# A nanobody against a plasmid stabilization protein

A lone tryptophan sits on a short strand of the target, a plasmid stabilization protein from Pseudomonadota. Beside it, two helices complete the site with a mix of hydrophobic and charged side chains.

Target sequence: MPARKKRLEWSKTALAELAEGMVFYAERNPDAARRMLQEINKAALSLIAPTLPASGRPGRVPGTRELVLGRRTPYTIIFQAQPDGVTVVVLSVMHHAREYP

Starting nanobody (VHH) sequence: DVQLVESGGGLVQAGGSLRLSCAASGFTSGVSLDYWGRQAPGKGREWVSGIISSTGSTAYASSVKGRFTISRDNAKNTLYLQMNNLKPEDTALYYCARWELWSSDGFPEYWGQGTQVTVSS

A model of the two together, with the target as the first chain:
């Protein structure tokens, strides 16, 4: 049977967190800011890959999952699969130095 | 498609001022990170200033802080760079760029073609 095409959505909170983090890094190292955004985007898209999608680990908030990025991109993507079976929502993009929850 | 068109460049004497504009066409209601960069002849690209459309938060390279002001008119989908106290080292092709931070297919980045600023001593 053909698999449904999965869809990635971003909450407004996650987009605001990402944008604020990128502005912070751009003042200090614009090339690192660009690289980090590209790596976060690649990681988020991996959650909806048609084969072998990334699944992360169980999140600290029930019902969520976490995809932890590497040491050069110190962020965790917090996400949740939706009941429709095809939508994954990025709920937050959390810098590792920030307190969470 | 989003297109970015810069204007407002020109020749100005040191100490003078210019205001650059970047008009965007296309979708206007999402969250974006907009920025100005510049490239002097024979040099790499330098990030100058950025602004977040939803919060108005700004950032500046140290070389322009206190002299340049970025702003955005969300209703007109237009980005501005007010450049005061210009110096010969500010001579460059100035370009605007935008990351659209609402796309389900990733964060597309768009670039303008640039507008030339030349500061004579």
């Amino acid at each position: 049977m053909p698999a449904r095409k999965k869809r990635l959505e971003w909450s407004k909170t996650a987009l605001a967190e990402l944008a604020e983090g990128m502005v912070f890094y751009a003042e200090r190292n614009p090339d690192a800011a660009r690289r980090m955004l590209q790596e976060i985007n690649k990681a988020a898209l991996s959650l909806i890959a048609p084969t072998l999608p990334a699944s992360g680990r169980p999140g600290r908030v029930p019902g969520t999952r976490e995809l932890v990025l590497g040491r050069r991109t110190p962020y965790t993507i917090i996400f949740q699969a939706q009941p429709d079976g095809v939508t994954v929502v990025v709920l937050s993009v959390m810098h590792h130095a920030r307190e969470y929850p | 498609d989003v297109q970015l068109v810069e204007s407002g460049g020109g020749l100005v004497q040191a100490g003078g001022s210019l205001r650059l504009s970047c008009a965007a066409s296309g979708f206007t209601s999402g969250v974006s990170l907009d920025y100005w960069g510049r490239q002097a002849p024979g040099k790499g690209r330098e990030w100058v200033s950025g602004i977040i459309s939803s919060t108005g938060s700004t950032a500046y390279a140290s070389s322009v802080k206190g002299r340049f002001t970025i702003s955005r008119d969300n209703a007109k989908n237009t980005l501005y760079l007010q450049m005061n106290n210009l110096k010969p080292e500010d001579t460059a092709l100035y370009y605007c760029a935008r990351w659209e931070l609402w796309s389900s297919d990733g964060f597309p980045e768009y670039w303008g073609q640039g507008t030339q600023v030349t500061v004579s001593s």

Every structure and outcome here reflects a computer model's picture of the interface, not an experiment. Numbering is sequential along each chain rather than by an antibody scheme. Each variant is built on the current lead, the best binder so far.

## The contacts around target Arg34 and the CDR3 tip

Binder Tyr35, in CDR1, hydrogen bonds to target Arg34, while Thr58, in CDR2, has no stable contact. What do Y35H and T58L do together?

The variant is predicted to bind about as well as the start, which remains the current lead. His35 loses the hydrogen bond and Leu58 only grazes target Val23, suggesting that the bond is dispensable here.

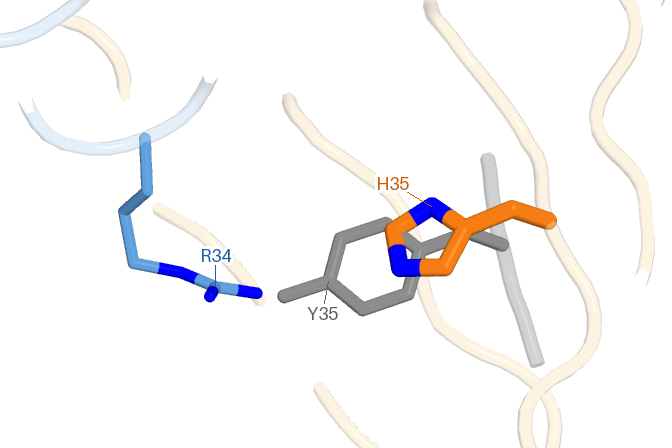
Y35H near target Arg34, with the old side chain gray, the new one orange and the target residue blue. These views use one predicted model apiece and draw its polar contacts as dashes; the text goes by what most predictions agree on, which may be fewer bonds.

Ser104 in CDR3 brushes target Leu8 and Leu45. How does S104L fare?

It ties in silico and is not kept. The leucine finds no lasting contact, so its added hydrophobic surface apparently goes unused.

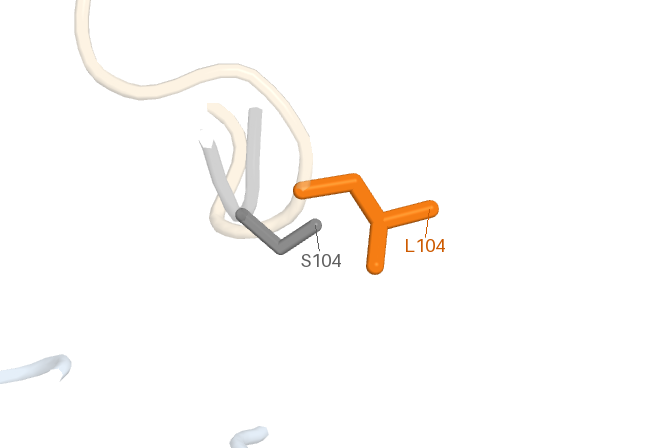
S104L, with the old binder laid onto the new pose and no target residue close enough to draw.

Its neighbor Ser103 lightly touches target Trp10. What comes of S103Y?

Predicted binding is similar, so serine stays. The tyrosine skims target Leu8, Leu45 and Ile48, probably too lightly to matter.

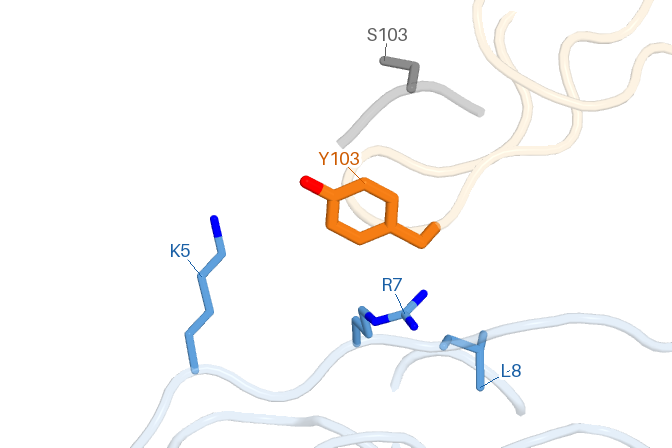
S103Y near target Lys5, Arg7 and Leu8, with the old binder laid onto the new pose.

Trp99 in CDR3 rests against target Arg34 and Leu37. What happens with W99D?

The variant matches the current lead in silico and is set aside. Asp99 forms a salt bridge with Arg34, which may offset the lost packing.

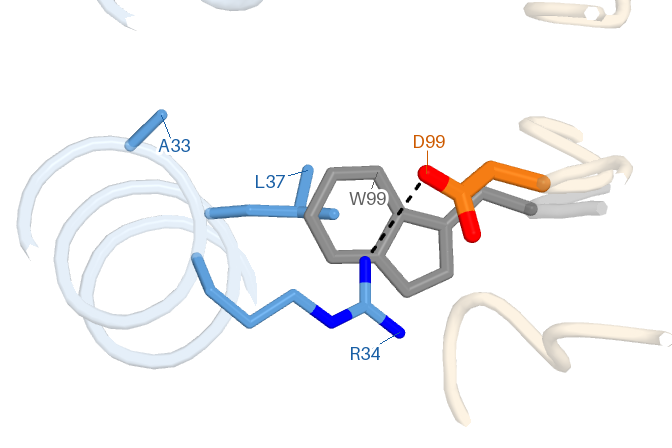
W99D beside target Ala33, Arg34 and Leu37.

Glu109 in CDR3 forms a salt bridge with target Arg34. How does E109Y compare?

This variant is predicted to bind worse and is dropped. Its pose is uncertain, so the new contacts are unknown, but losing the charge partner of Arg34 is a plausible cause.

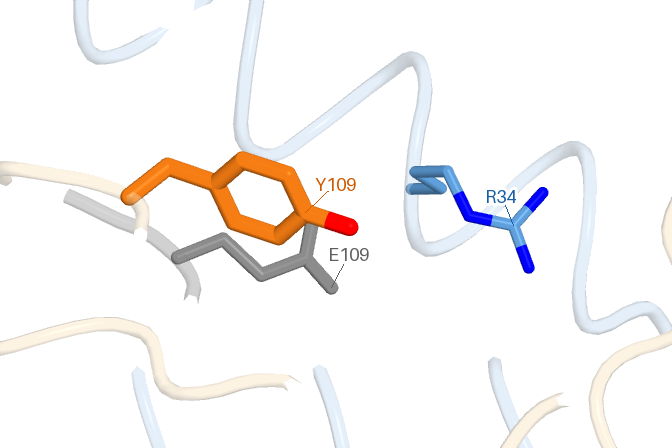
E109Y beside target Arg34.

With binder Trp99 still lying against target Arg34 and Leu37, what does W99Q do?

Predicted binding hardly moves, and the current lead stands. Gln99 retains the Leu37 contact while binder Leu101 gains one with target Leu18, perhaps an even trade.

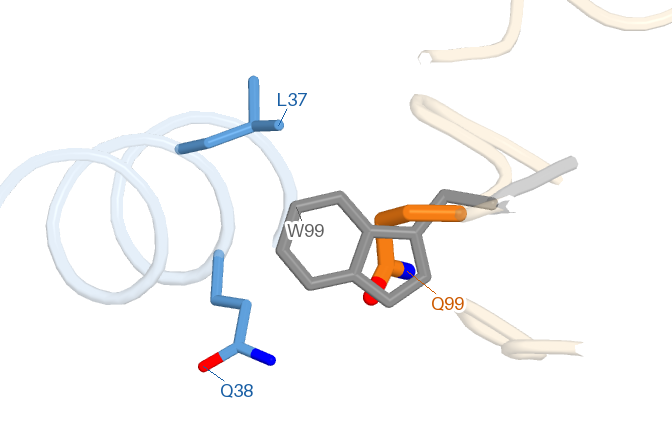
W99Q near target Leu37 and Gln38, with the old binder laid onto the new pose.

Asp105 in CDR3 has no consistent partner on the target. What is the effect of D105G?

The variant outperforms the start by a wide margin in silico and becomes the current lead. Gly105 only brushes target Trp10 and Asn41, but binder Ser103 gains a backbone-to-backbone hydrogen bond with Trp10. Glycine's flexibility may help this version of the loop settle against the target's strand.

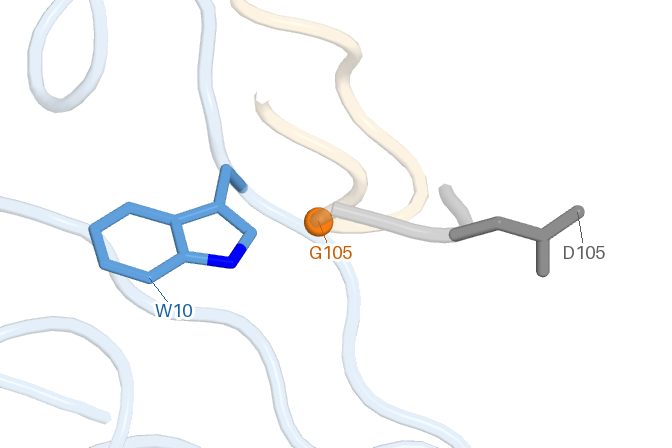
D105G near target Trp10, with the old binder laid onto the new pose.

In this current lead, Trp99 contacts target Met22, Arg34 and Leu37. How does W99Q fare here?

It is predicted to bind better and is carried forward. Gln99 sits against Leu37, and binder Leu101 trades target Leu15 for Leu18. These contacts resemble those of the earlier tie and do not explain the difference, so the benefit may depend on the loop containing Gly105.

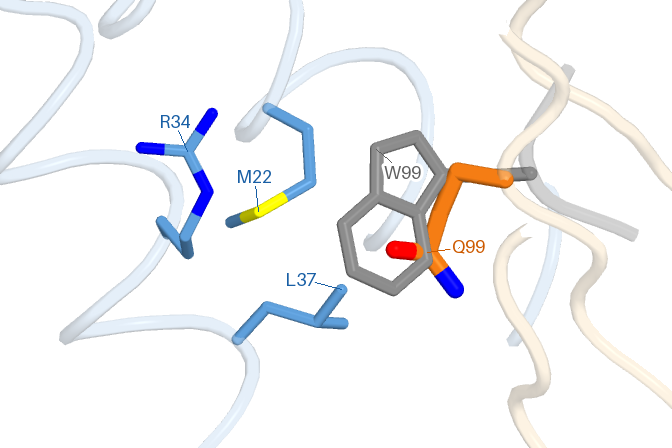
W99Q beside target Met22, Arg34 and Leu37.

## The helical face around target Leu15

Val31 in CDR1 leans on target Leu15. What does V31I change?

The two designs are level in silico, so valine stays. Ile31 reaches target Ala16 as well as Leu15, apparently too small an addition to count.

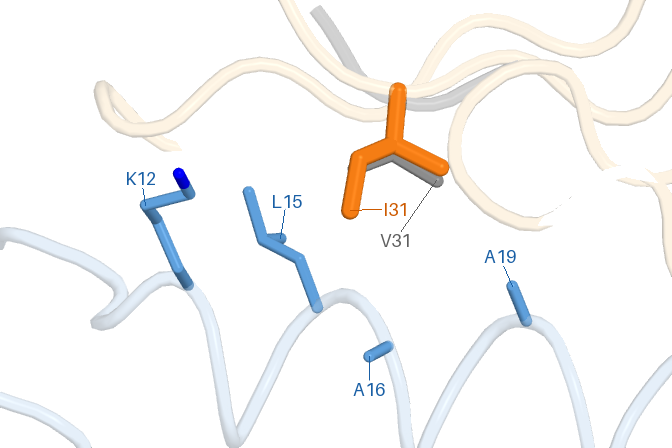
V31I beside target Lys12, Leu15, Ala16 and Ala19.

Binder Gly105 grazes target Trp10 and Asn41, while Phe107, also in CDR3, nestles among target Trp10, Leu15, Leu18, Leu37 and Asn41. What follows from G105L with F107K?

The pair is predicted to bind far worse and is discarded. No reliable pose emerges. Placing a charge in a largely hydrophobic pocket is a likely cost, although leucine could also constrain the loop, and this variant cannot separate the two.

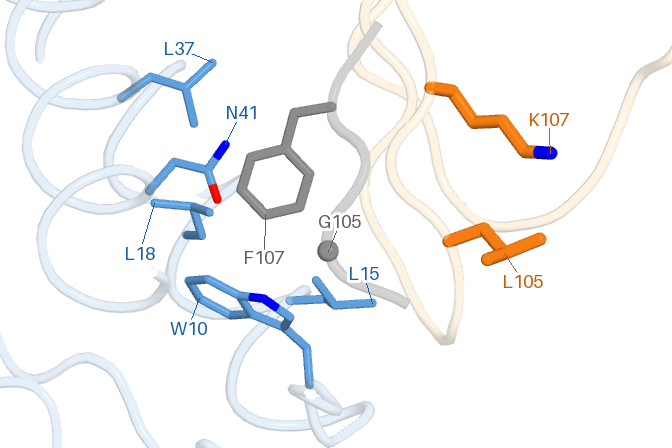
F107K and G105L near target Trp10, Leu15, Leu18, Leu37 and Asn41, with the variant laid onto the earlier design's pose.

Trp102 in CDR3 makes glancing contact with target Trp10 and Leu15. How does W102G turn out?

It makes no clear difference to predicted binding and is not adopted. Glycine touches the same residues just as lightly, suggesting that the large ring contributes little.

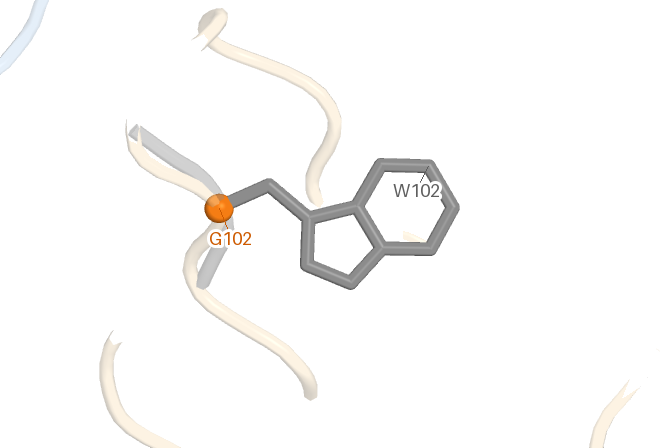
W102G, with no target residue close enough to draw.

Leu101 in CDR3 lies against target Leu18 and Ala19. What about L101F?

The result is a draw in silico, and leucine remains. Phe101 adds target Leu15, Met22 and Leu37 to those contacts, but binder Phe107 loses Leu15. The two rings may be competing for one hydrophobic surface.

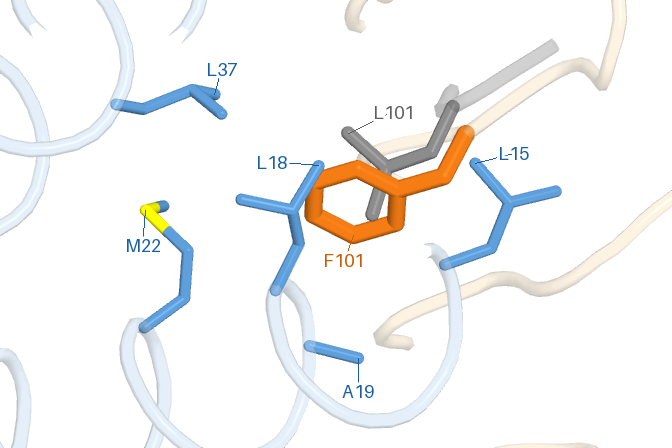
L101F among target Leu15, Leu18, Ala19, Met22 and Leu37.

Ile52 in CDR2 covers target Ala19, Glu20 and Val23, and binder Trp102 still skims target Trp10 and Leu15. How do I52V and W102M perform together?

They outperform the current lead in silico, and both are kept. Each new residue has the same partners as before. Elsewhere, binder Thr55, Ala59 and Leu101 gain packing against target Glu20, Val23 and Leu15, respectively. Smaller side chains may let the surfaces sit closer, but neither edit can be credited alone.

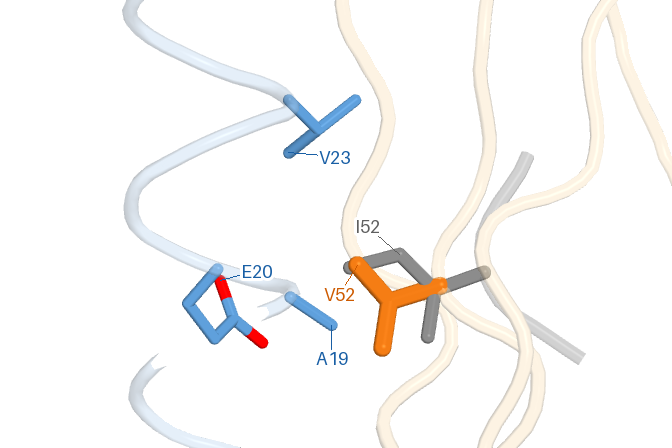
I52V beside target Ala19, Glu20 and Val23.

## The strand and pocket at target Trp10

Thr55 in CDR2 presses against target Glu20 and hydrogen bonds to it, while binder Ser103 pairs its backbone with that of target Trp10. What results from T55H with S103F?

Predicted binding is essentially unchanged, and neither edit is retained. His55 loses the hydrogen bond and merely brushes target Ala16 and Glu20. Phe103 keeps the backbone bond and adds packing with target Ser11, Lys12 and Leu15, so a loss and a gain may cancel.

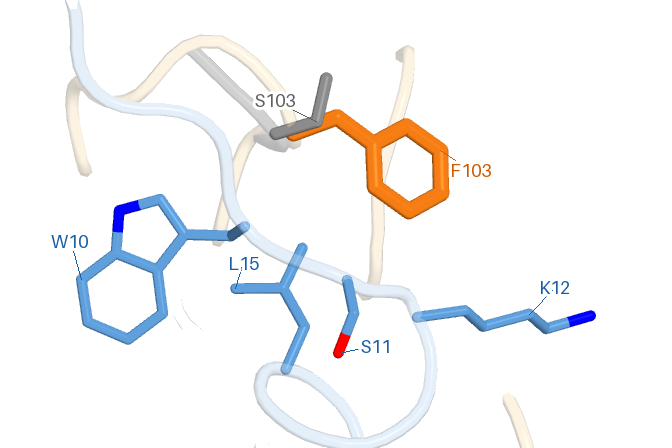
S103F beside target Trp10, Ser11, Lys12 and Leu15.

Binder Phe107 still sits among target Trp10, Leu15, Leu18, Leu37 and Asn41. What does F107D do?

The variant underperforms severely in silico and is rejected. Asp107 hydrogen bonds to Asn41 and binder Val31 picks up target Ala16, but the ring's packing is gone. A small charged group probably cannot replace an aromatic ring in this pocket, which also fits the variant containing F107K.

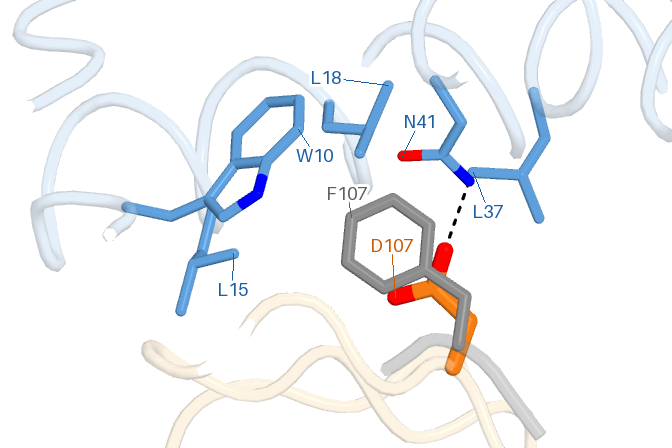
F107D among target Trp10, Leu15, Leu18, Leu37 and Asn41.

Given the backbone bond from binder Ser103 to target Trp10, how does S103W compare?

It comes out even in silico, leaving the current lead in place. Trp103 preserves the bond and rests against target Glu9. A contact made through the backbone may explain why this position accepts such different side chains.

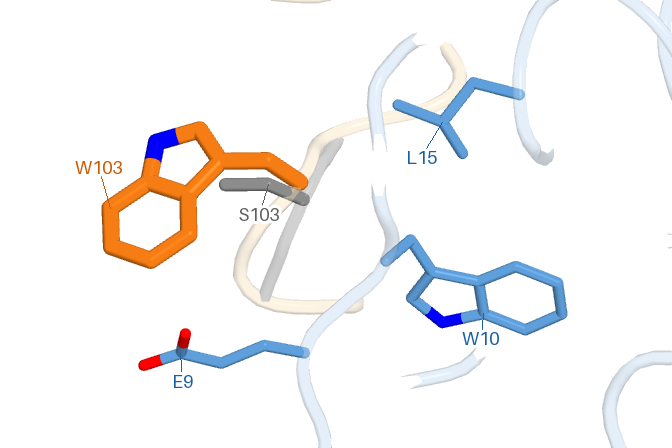
S103W beside target Glu9, Trp10 and Leu15.

Binder Gly105 remains in light contact with target Trp10 and Asn41. What happens when G105D restores the starting residue?

The variant is predicted to bind about equally well, and glycine stays. Asp105 again has no stable contact. The contacts do not explain why this reversal costs so little, though the intervening edits may have made the loop less reliant on glycine.

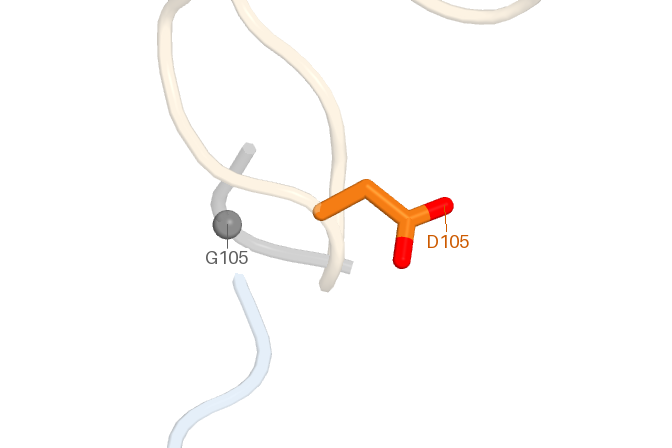
G105D, with the old binder laid onto the new pose and no target residue close enough to draw.

Ile51 in CDR2 just reaches target Val23, while binder Leu101 fits against target Leu15, Leu18, Ala19 and Leu37. Where do I51M and L101V leave the design?

It is predicted to bind far worse, and both edits are dropped. Met51 has no lasting contact, Val101 retains only Leu15, and binder Phe107 loses its contact with Leu15. Valine is probably too short to span the patch, although a contribution from I51M cannot be excluded.

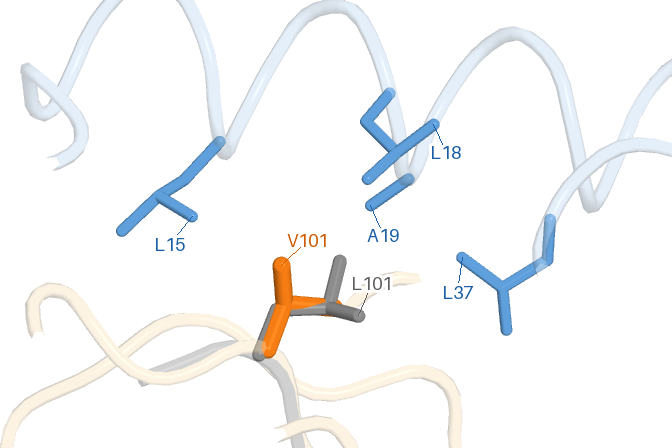
L101V beside target Leu15, Leu18, Ala19 and Leu37.

## The whole interface

The best design overall carries I52V, W99Q, W102M and D105G. It is predicted to bind far better than the start, with a confidently modelled interface.

Final sequence: DVQLVESGGGLVQAGGSLRLSCAASGFTSGVSLDYWGRQAPGKGREWVSGIVSSTGSTAYASSVKGRFTISRDNAKNTLYLQMNNLKPEDTALYYCARQELMSSGGFPEYWGQGTQVTVSS

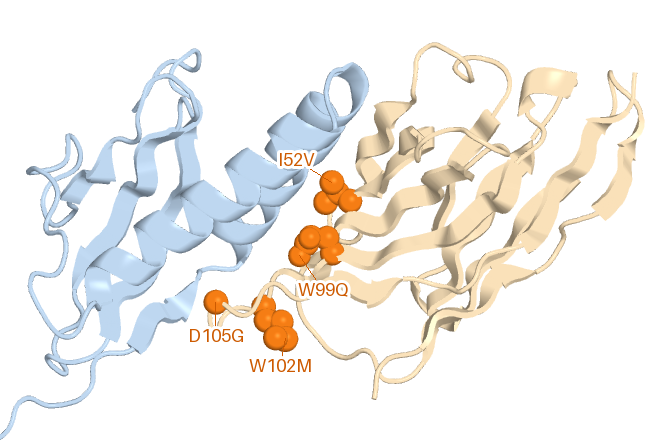
The final complex, with the target pale blue, the binder pale orange and the side chains that differ from the start shown as orange spheres.

What does this target want from a binder? The predictions favor a hydrophobic center in CDR3: an aromatic ring at position 107 against target Trp10 and the nearby leucines, and a side chain with the reach of leucine or phenylalanine at 101. They also favor a loop whose backbone at 103 pairs with target Trp10, with considerable freedom in that side chain. Glycine at 105 and glutamine at 99 help in some backgrounds and are neutral in others.

Around this center, the favored binder keeps an acidic residue at 109 facing target Arg34, a compact hydrophobic residue at 52 over target Ala19 and Val23, and hydroxyl groups at 55 and 57 near target Glu20. The predictions argue against a charge at 107, against trading away the salt bridge at 109, and probably against shortening 101. Extra bulk at 31, 103 or 104 brings no clear predicted gain.